# Reading an antibody interface on a mycobacterial oxidoreductase

The target is a deazaflavin-dependent oxidoreductase of the nitroreductase family, from Mycobacteroides: MTKRIMLLTHTGRASGRPRHAALEVVEHGDDGSIVAASGFGRAADWYKNVRKTPEVTIQVGSRAHRARASELSTEEGGDLMAHYAMRRPRSAKQLSRLMGFEVDGSADDFREVGRAIPFVRFTPTP

The starting binder is an antibody Fv, with heavy-chain and light-chain variable domains: VH: EVQLVQSGAEVKKPGSSVKVSCKASGGSINDYPISWVRQAPGQGLEWMGGIVPFYLITNYAQKFQGRVTITADESTSTAYMELSSLRSEDTAVYYCARGGLDVPTSIESWGQGTLVTVSS VL: NFMLTQPHSVSESPGKTVTISCTRSSGKISRYYVYWYQQRPGSAPTTVIYRNNERPSGVPDRFSGSIDSSSNSASLTISGLKTEDEADYYCQSSDPREGDIVFGGGTKLTVL

Co-folded model of the target and the binder:
């Protein structure tokens, strides 16, 4: 598997208990932030949970960090996906299909799909 | 060919819970979405929710949110669906289904179904 | 959310061709995969078409699926109709933004 996976620890919105999810990493920011997404869209439990409690723990590789989740805007999601597809077109197509979208492979189509994907940025906190 | 084998029929009282199992033989469930779909007598198919075990992600249809829990045990290749606070309108055949590797909202293979009867 | 609308019933004679429609109420039908399931009375559903037009192993090539973007619909076509094809047929698609799987209401196919 060539995918980059982030392990997310998030807080159950009803139970208050820690829960885990594996998210696909799409981007590493210069500030140490990570942009990630996973299937089931905005209805996914991890997505709803981080919207209520954005203070989370993330792990890529061996070390965990505290972080804060924030949603990307529709335009940010579109731009990110178009850029990702330019660098890694096979990975972008695979991510699109994981999210439930068929794409024609053009940059414009990847941008349109990216507008629909609920990307989340995870920014490390002290 | 993957076979999905479900646990047997159950008769339950209102207010109780039921947990149905779904074992995959001849294949794995780890990288595949597992959905649960029910069908009340004489009615159509109704999606309840799903899990993708590799990603540890779940999604439940809004109608069942709070009453349904879907889990998977990779070591036994078995998925489970538990429905709580049972009512007579929950009488249905409950199906597990495995989707395609690339599409978590797909259904490609079906279990044989489990009849759950809720009666006083 | 969206709906998938199917005719309640269709009928046709053995050896003929029948087409069952599945119209999506919102979002482009061509953007999201469509699946078709056959269910005989008392039996579990079986998948006859996945990903718009692909057949699982063991499904005869007289079953085919198609997409019509102009009417925003999918179709299941069964040629060379046999009495064993008499069943309920369901289409299914999704809204990946909401993560939902949606079934059509089902179509009862009668072979006369």
């Amino acid at each position: 598997m060539t995918k980059r996976i982030m392990l997310l620890t998030h807080t159950g919105r009803a139970s208050g208990r820690p829960r885990h999810a594996a998210l696909e990493v799409v981007e590493h920011g210069d500030d140490g932030s990570i942009v990630a997404a996973s299937g089931f869209g905005r209805a996914a439990d991890w997505y709803k949970n981080v919207r209520k409690t954005p203070e989370v723990t993330i792990q890529v590789g061996s070390r965990a960090h505290r972080a804060r989740a924030s949603e990307l805007s529709t335009e940010e999601g579109g731009d990110l996906m178009a850029h990702y597809a330019m660098r890694r077109p096979r990975s972008a197509k695979q991510l699109s299909r994981l999210m439930g979208f068929e794409v024609d492979g053009s940059a414009d189509d990847f941008r349109e799909v990216g507008r629909a994907i609920p990307f989340v940025r995870f920014t490390p906190t002290p | 060919e993957v076979q999905l084998v479900q646990s047997g029929a159950e008769v339950k009282k209102p207010g109780s819970s039921v947990k149905v199992s779904c074992k995959a033989s001849g294949g794995s469930i780890n990288d595949y979405p597992i959905s649960w779909v029910r069908q009340a007598p004489g009615q159509g198919l109704e999606w309840m929710g799903g899990i993708v075990p590799f990603y540890l992600i779940t999604n439940y249809a809004q109608k069942f949110q709070g009453r349904v829990t879907i889990t998977a045990d990779e070591s036994t290749s078995t998925a489970y669906m538990e429905l709580s606070s049972l009512r007579s309108e929950d009488t249905a055949v409950y199906y597990c289904a495995r989707g395609g590797l690339d599409v978590p909202t797909s259904i490609e293979s079906w279990g044989q179904g489990t009849l759950v009867t809720v009666s006083s | 959310n969206f709906m998938l609308t199917q005719p309640h019933s269709v009928s046709e004679s053995p050896g003929k061709t029948v087409t069952i429609s599945c119209t999506r109420s919102s979002g482009k039908i061509s953007r999201y995969y469509v699946y078709w399931y056959q269910q005989r009375p008392g039996s579990a559903p079986t998948t006859v078409i996945y990903r718009n037009n692909e057949r699982p192993s063991g499904v005869p090539d007289r079953f085919s699926g198609s997409i019509d973007s102009s009417s925003n619909s999918a179709s299941l076509t069964i040629s060379g109709l046999k009495t064993e094809d008499e069943a309920d047929y369901y289409c299914q698609s999704s809204d990946p933004r909401e993560g939902d799987i949606v079934f059509g209401g089902g179509t009862k196919l009668t072979v006369l």

The site combines target loops with neighboring strand and helix. The heavy chain's CDR-H2 runs past target Ala22, Phe40 and Asp45, while CDR-H3 meets target Phe40 and Leu98. The light chain covers the target loop carrying Phe101 and Glu102 and also reaches target Arg42.

Residues are numbered sequentially along each chain, without an antibody numbering scheme. All structures and binding outcomes here are model predictions, and experiments might disagree.

## The light-chain loops and CDR-H2

Versus the running best, which for now is the starting design, the light-chain Pro96Ala variant is predicted to be about as good a binder. Proline in CDR-L3 rests against target Met99, Gly100 and Phe101, whereas alanine keeps only Phe101. Heavy-chain Ile57 also slips off target Gly39. The lost contacts seem to matter little, but nothing is gained, so proline stays.

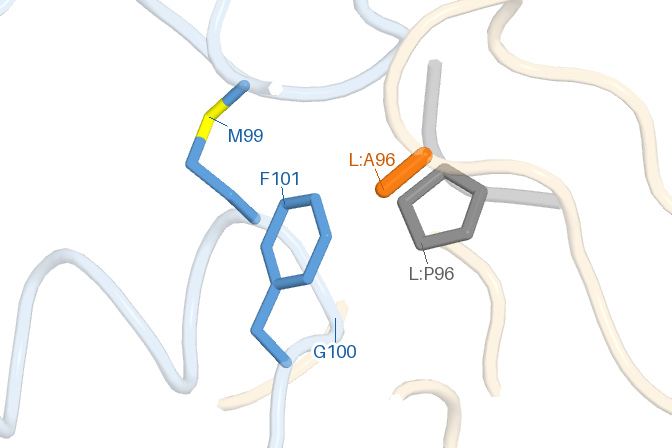
Light-chain Pro96Ala, with the old side chain in gray, the new one in orange, and target Met99, Gly100 and Phe101 in blue. Dashes in these pictures mark polar contacts in a single prediction; the text goes by what most predictions agree on, which may be fewer bonds.

Introduced into the binder, light-chain Ser30Tyr leaves predicted affinity roughly conserved. Serine in CDR-L1 only grazes target Glu102, and the much larger tyrosine does no more. The ring apparently finds no surface to settle on, and the swap is dropped.

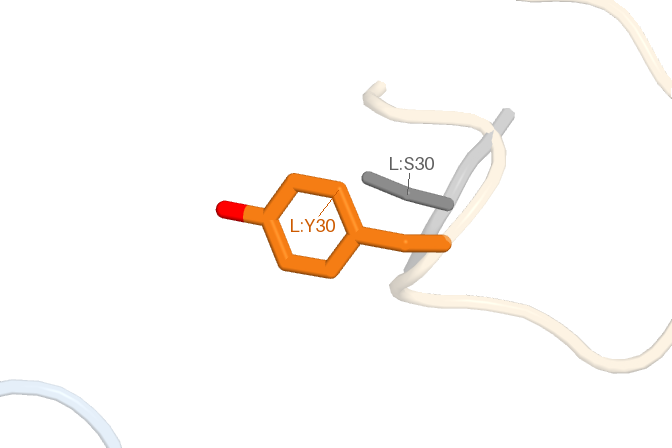
Light-chain Ser30Tyr, with no target residue close enough to be drawn.

Against the target, the heavy-chain Gly50Ile + Tyr55Trp variant is predicted to perform worse than the running best. In CDR-H2, Gly50 sits at the fringe of target Phe40. Heavy-chain Tyr55 hydrogen-bonds to target Lys3, pairs backbones with Ala22, and lies against Ala22 and Leu98. The variant cannot be placed reliably, so its contacts are unknown. Added bulk at either position could be responsible, and neither swap is kept.

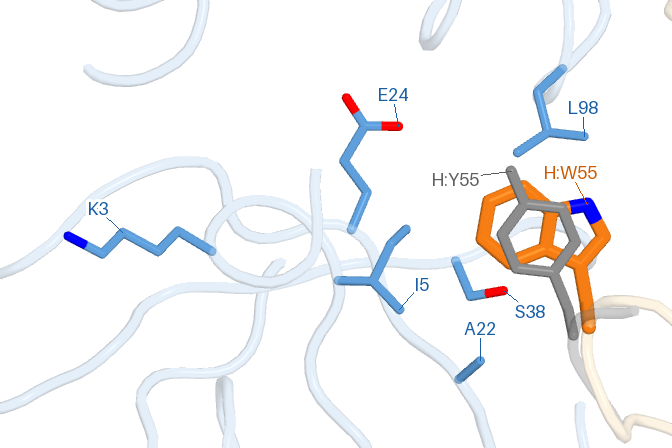
Heavy-chain Tyr55Trp among target Lys3, Ala22, Glu24 and Leu98.

Here heavy-chain Thr58His keeps modelled binding about steady. Threonine in CDR-H2 holds target Asp45 through both its backbone and its side chain, while histidine retains only the backbone hydrogen bond. That suggests the hydroxyl is dispensable, though with no advantage to histidine, threonine remains.

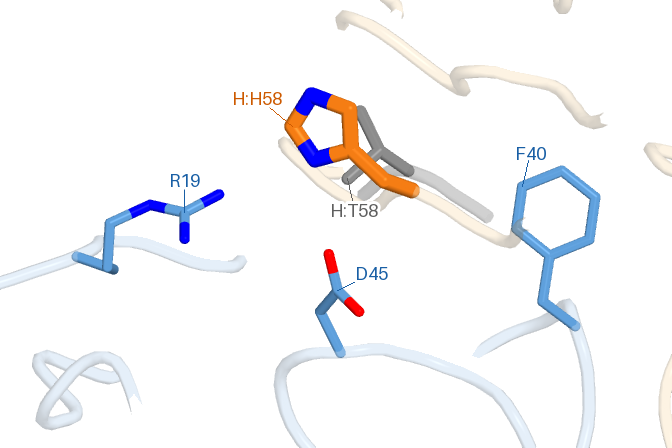
Heavy-chain Thr58His near target Arg19, Phe40 and Asp45.

## CDR-H3 and the contacts on either side

The likely effect of heavy-chain Asp102Val + light-chain Pro96Trp is weaker predicted binding. Before the swaps, the CDR-H3 aspartate pairs backbones with target Leu98, and the proline lies along target Met99 to Phe101. Afterwards, no dependable binding geometry emerges. Losing a charge or forcing a large ring into a compact site might each hurt, and the pair is set aside.

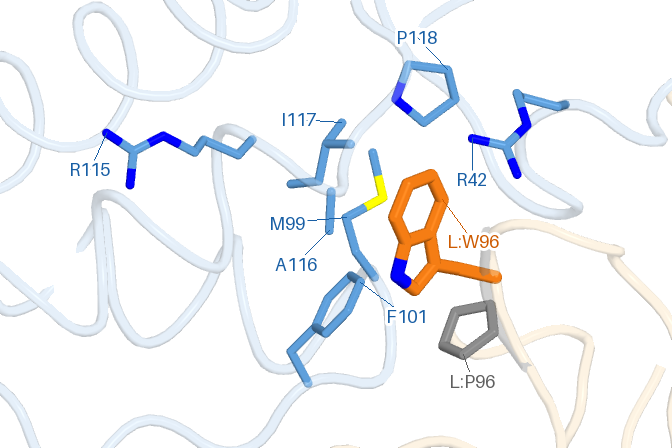
Light-chain Pro96Trp with target Arg42, Met99, Phe101 and Arg115 through Pro118.

Versus the running best, the heavy-chain Pro104Ile variant is predicted to be a far stronger binder. Proline in CDR-H3 already touches target Phe40 and Leu98. Isoleucine keeps both, reaches target Gly39, and adds a backbone hydrogen bond with Leu98. Proline has no backbone NH to donate, so replacing it plausibly allows that bond while supplying a longer hydrophobic side chain.

The interface shifts elsewhere too. Light-chain Tyr33 settles against target Gly100 and Phe101 and pairs backbones with Gly100. Meanwhile, heavy-chain Tyr55 leaves target Leu98, heavy-chain Ile57 leaves target Gly39, and light-chain Pro96 leaves target Gly100. This variant becomes the running best.

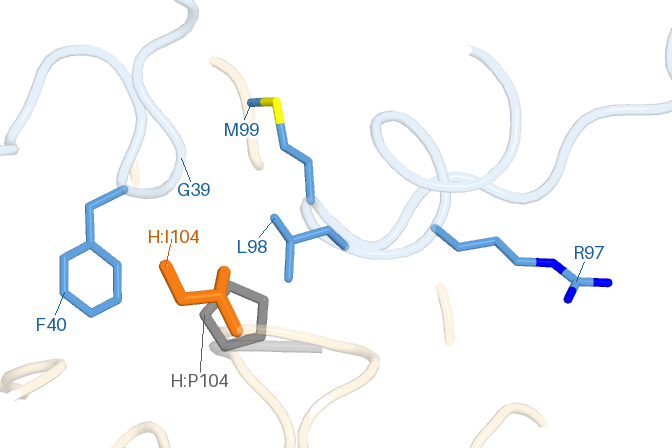
Heavy-chain Pro104Ile beside target Gly39, Phe40, Arg97, Leu98 and Met99.

Introduced into this binder, heavy-chain Tyr55Phe + light-chain Arg31Tyr severely compromises predicted affinity. Heavy-chain Tyr55 now hydrogen-bonds to target Glu24, which phenylalanine's side chain cannot do. Light-chain Arg31, in CDR-L1, forms salt bridges with target Asp109 and Glu112, hydrogen-bonds to the Glu102 backbone, and lies across Phe101 and Val113. The variant's placement is too uncertain to read, but both swaps remove chemistry suited to acidic partners, so either could explain the drop. Both are discarded.

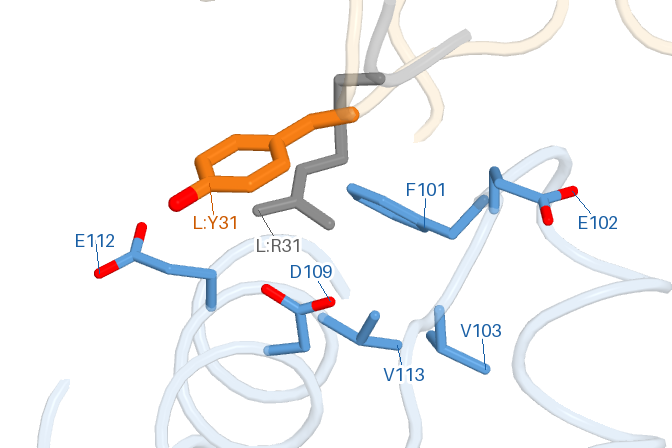
Light-chain Arg31Tyr with target Phe101, Glu102, Asp109, Glu112 and Val113.

Against the target, the heavy-chain Val103Arg variant is expected to do worse than the running best. Valine in CDR-H3 skims target Arg97, Leu98 and Gly100, and arginine skims just Arg97 and Leu98. A positive charge near target Arg97 may be unwelcome, although such faint contacts do not settle the cause. Valine stays.

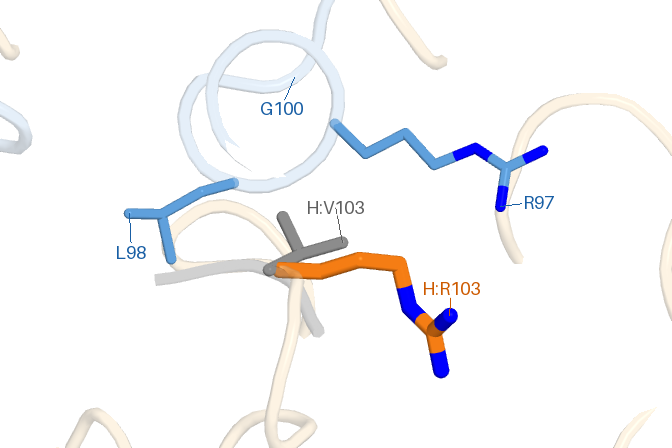
Heavy-chain Val103Arg near target Arg97, Leu98 and Gly100.

Here heavy-chain Ile104Val lowers computed binding. Valine keeps the backbone hydrogen bond and the packing with target Leu98 but, being a carbon shorter, loses target Gly39 and Phe40. This suggests that side-chain reach matters in addition to the backbone bond, and isoleucine is retained.

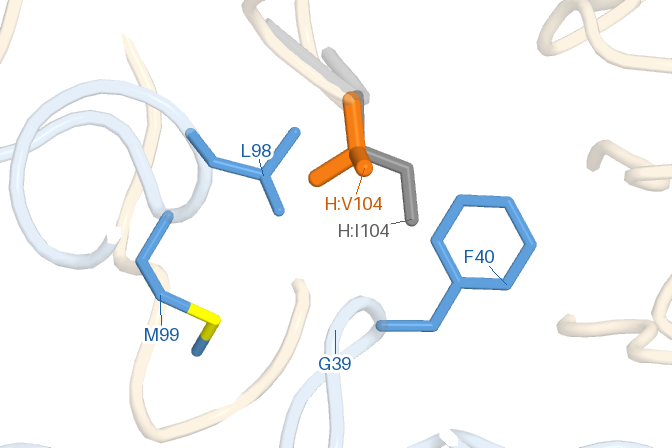
Heavy-chain Ile104Val with target Gly39, Phe40, Leu98 and Met99.

The expected effect of heavy-chain Asp102Val + Ile104Asn is that binding gets much weaker. Both positions lose their backbone bonds to target Leu98. The valine finds target Phe40, while the polar asparagine abandons isoleucine's packing and merely brushes target Arg97.

Heavy-chain Tyr55 and Asn59 gain contacts with target Phe40, but light-chain Arg31 loses target Glu112 and Val113, and light-chain Tyr33 loses its bond to target Gly100. The pair appears to unseat CDR-H3 and loosen the light chain with it, and it is not carried forward.

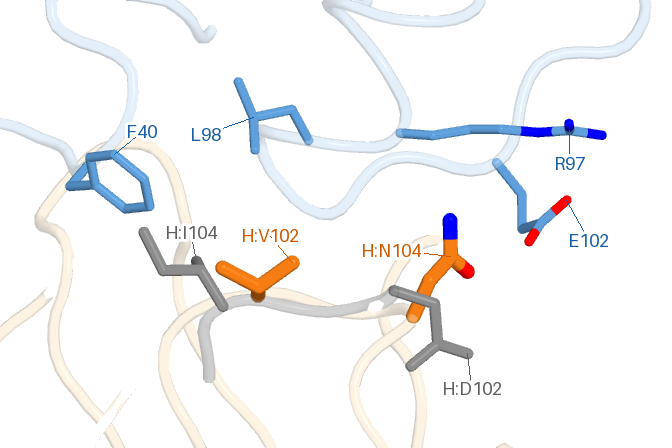
Heavy-chain Asp102Val + Ile104Asn, with the old binder laid onto the new pose, near target Phe40, Arg97, Leu98 and Glu102.

Versus the running best, the heavy-chain Thr105Leu variant is predicted to be the stronger binder. Threonine at this CDR-H3 position has no lasting contact with the target, whereas leucine lies against target Phe40. Heavy-chain Asn59 also gains a hydrogen bond to that residue's backbone. At target Gly100, light-chain Pro96 regains contact as light-chain Tyr33 loses its backbone bond. Covering more of the aromatic ring with a nonpolar side chain probably explains the gain, and Leu105 joins Ile104 in the running best.

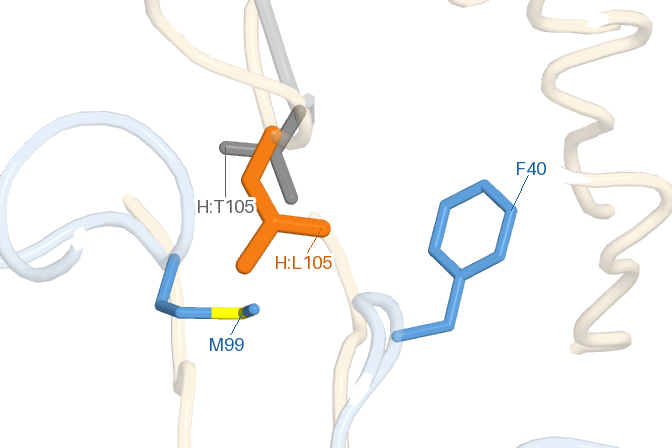
Heavy-chain Thr105Leu next to target Phe40 and Met99.

## The flanks along CDR-H2 and CDR-L1

Introduced together, heavy-chain Tyr55Met + light-chain Ser30His give a sharply reduced predicted affinity. Methionine preserves the backbone pairing with target Ala22 but loses tyrosine's packing against Ala22 and Glu24, along with the hydrogen bond to Glu24. Histidine, like serine, hardly reaches target Glu102. The contacts point toward the methionine as the cause, though the swaps are not tested separately. Neither is kept.

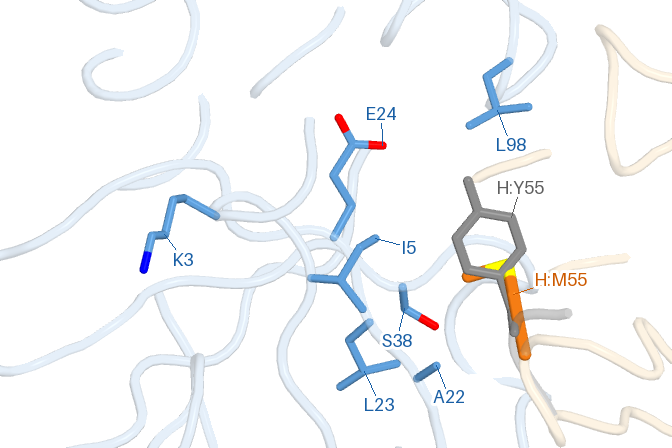
Heavy-chain Tyr55Met among target Lys3, Ala22, Leu23 and Glu24.

Against the target, the heavy-chain Val103Tyr + light-chain Arg31Asn variant is modelled as performing worse than the running best. Tyrosine gains packing with target Gly100. Asparagine, however, keeps only the backbone pairing with target Glu102, giving up arginine's further hydrogen bond there, its salt bridge to Asp109, and its contact with Phe101 and Val113.

Elsewhere, heavy-chain Ile104 loses its bond to target Leu98, light-chain Tyr33 leaves target Arg97, and light-chain Arg97 loses a bond to the target Arg115 backbone. These losses seem to outweigh the new packing, and the running best stands.

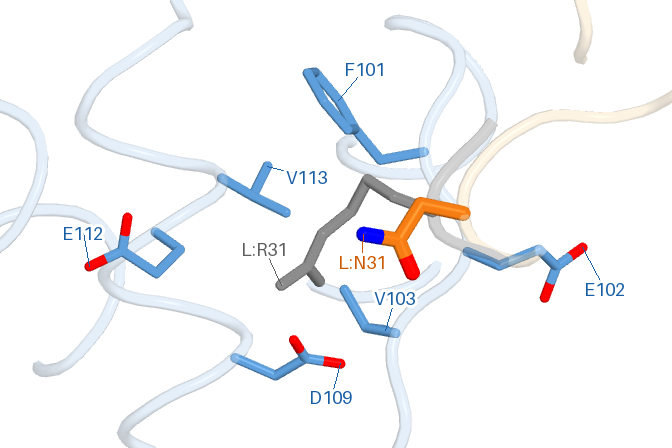
Light-chain Arg31Asn with target Phe101, Glu102, Asp109 and Val113.

Here heavy-chain Asn59Pro lowers predicted binding. Proline still touches target Phe40 and Ala43, but asparagine's hydrogen bond to the Phe40 backbone and its contact with Ala44 disappear. Proline cannot donate a hydrogen bond and may also strain CDR-H2, so either effect could contribute. Asparagine remains.

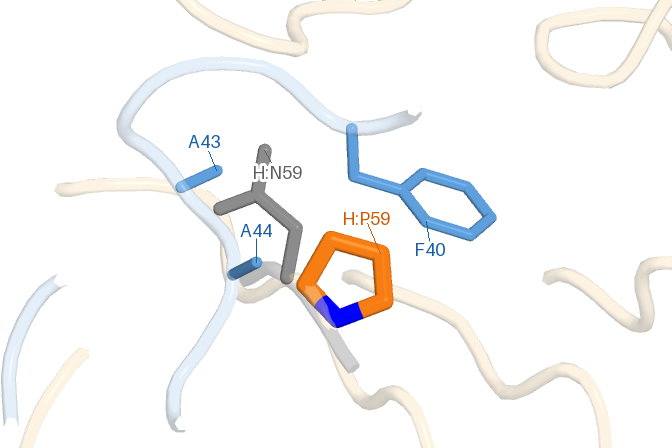
Heavy-chain Asn59Pro beside target Phe40, Ala43 and Ala44.

The expected effect of light-chain Lys28Arg is that binding gets neither appreciably stronger nor weaker. Lysine in CDR-L1 has no consistent partner, while arginine forms a salt bridge with target Glu112. A charge pair at the rim may barely repay the cost of displacing water, which would account for the tie. The swap is left out.

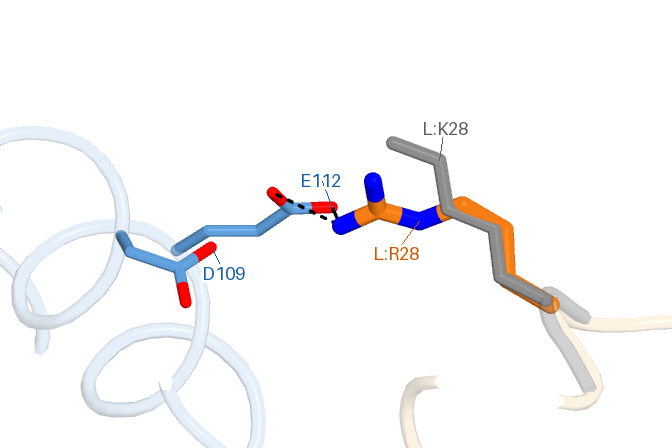
Light-chain Lys28Arg near target Asp109 and Glu112.

Versus the running best, the heavy-chain Tyr55Arg + Leu56Gly variant is predicted to bind more strongly. Arginine keeps the backbone pairing with target Ala22 and trades tyrosine's packing and hydrogen bond for a salt bridge with target Glu24. Glycine gives up leucine's packing against target His20 and only skirts His20 and Ala21. The charge pair is a plausible source of the gain, and glycine's flexibility may help CDR-H2 accommodate it, but neither swap can be credited alone. Both are carried forward.

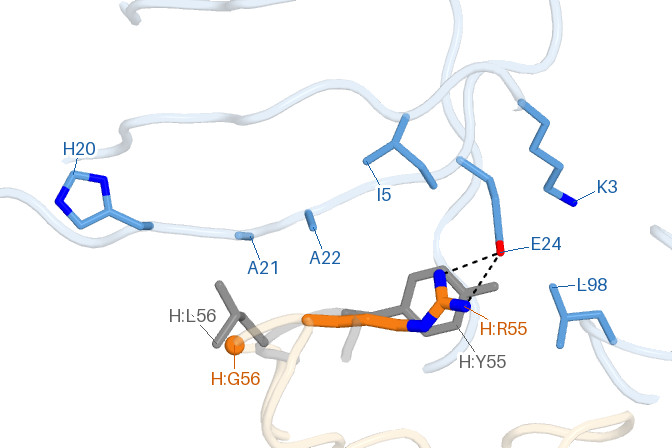
Heavy-chain Tyr55Arg + Leu56Gly with target His20, Ala21, Ala22 and Glu24.

## The whole interface

The overall best design carries heavy-chain Tyr55Arg + Leu56Gly + Pro104Ile + Thr105Leu and is predicted to bind far better than the start: VH: EVQLVQSGAEVKKPGSSVKVSCKASGGSINDYPISWVRQAPGQGLEWMGGIVPFRGITNYAQKFQGRVTITADESTSTAYMELSSLRSEDTAVYYCARGGLDVILSIESWGQGTLVTVSS VL: NFMLTQPHSVSESPGKTVTISCTRSSGKISRYYVYWYQQRPGSAPTTVIYRNNERPSGVPDRFSGSIDSSSNSASLTISGLKTEDEADYYCQSSDPREGDIVFGGGTKLTVL

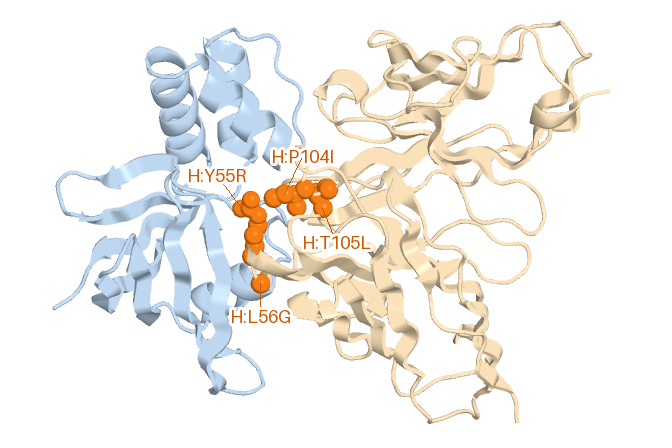
The final complex, with the target in pale blue, the binder in pale orange, and side chains that differ from the start as orange spheres.

The predictions favor a hydrophobic CDR-H3 around target Phe40 and Leu98. Heavy-chain position 104 does best with isoleucine, which combines a backbone hydrogen bond with more reach than valine, and leucine at 105 extends the packing. Nearby, they favor a hydrogen-bond donor such as asparagine at heavy-chain 59.

On the flanks, they favor partners for the target's acidic residues. That means arginine at heavy-chain 55, tested alongside glycine at 56, for target Glu24, and arginine at light-chain 31 for target Asp109 and Glu112. Both preferences are inferred from paired swaps. The single swaps at light-chain 28, 30 and 96 and heavy-chain 58 make little difference.

The predictions argue against proline at heavy-chain 59 or 104, a shorter side chain at 104, and arginine at 103. Less certainly, they discourage bulky residues at heavy-chain 50 or light-chain 96, a polar residue at heavy-chain 104, and any swap that leaves target Glu24 or Asp109 without a partner.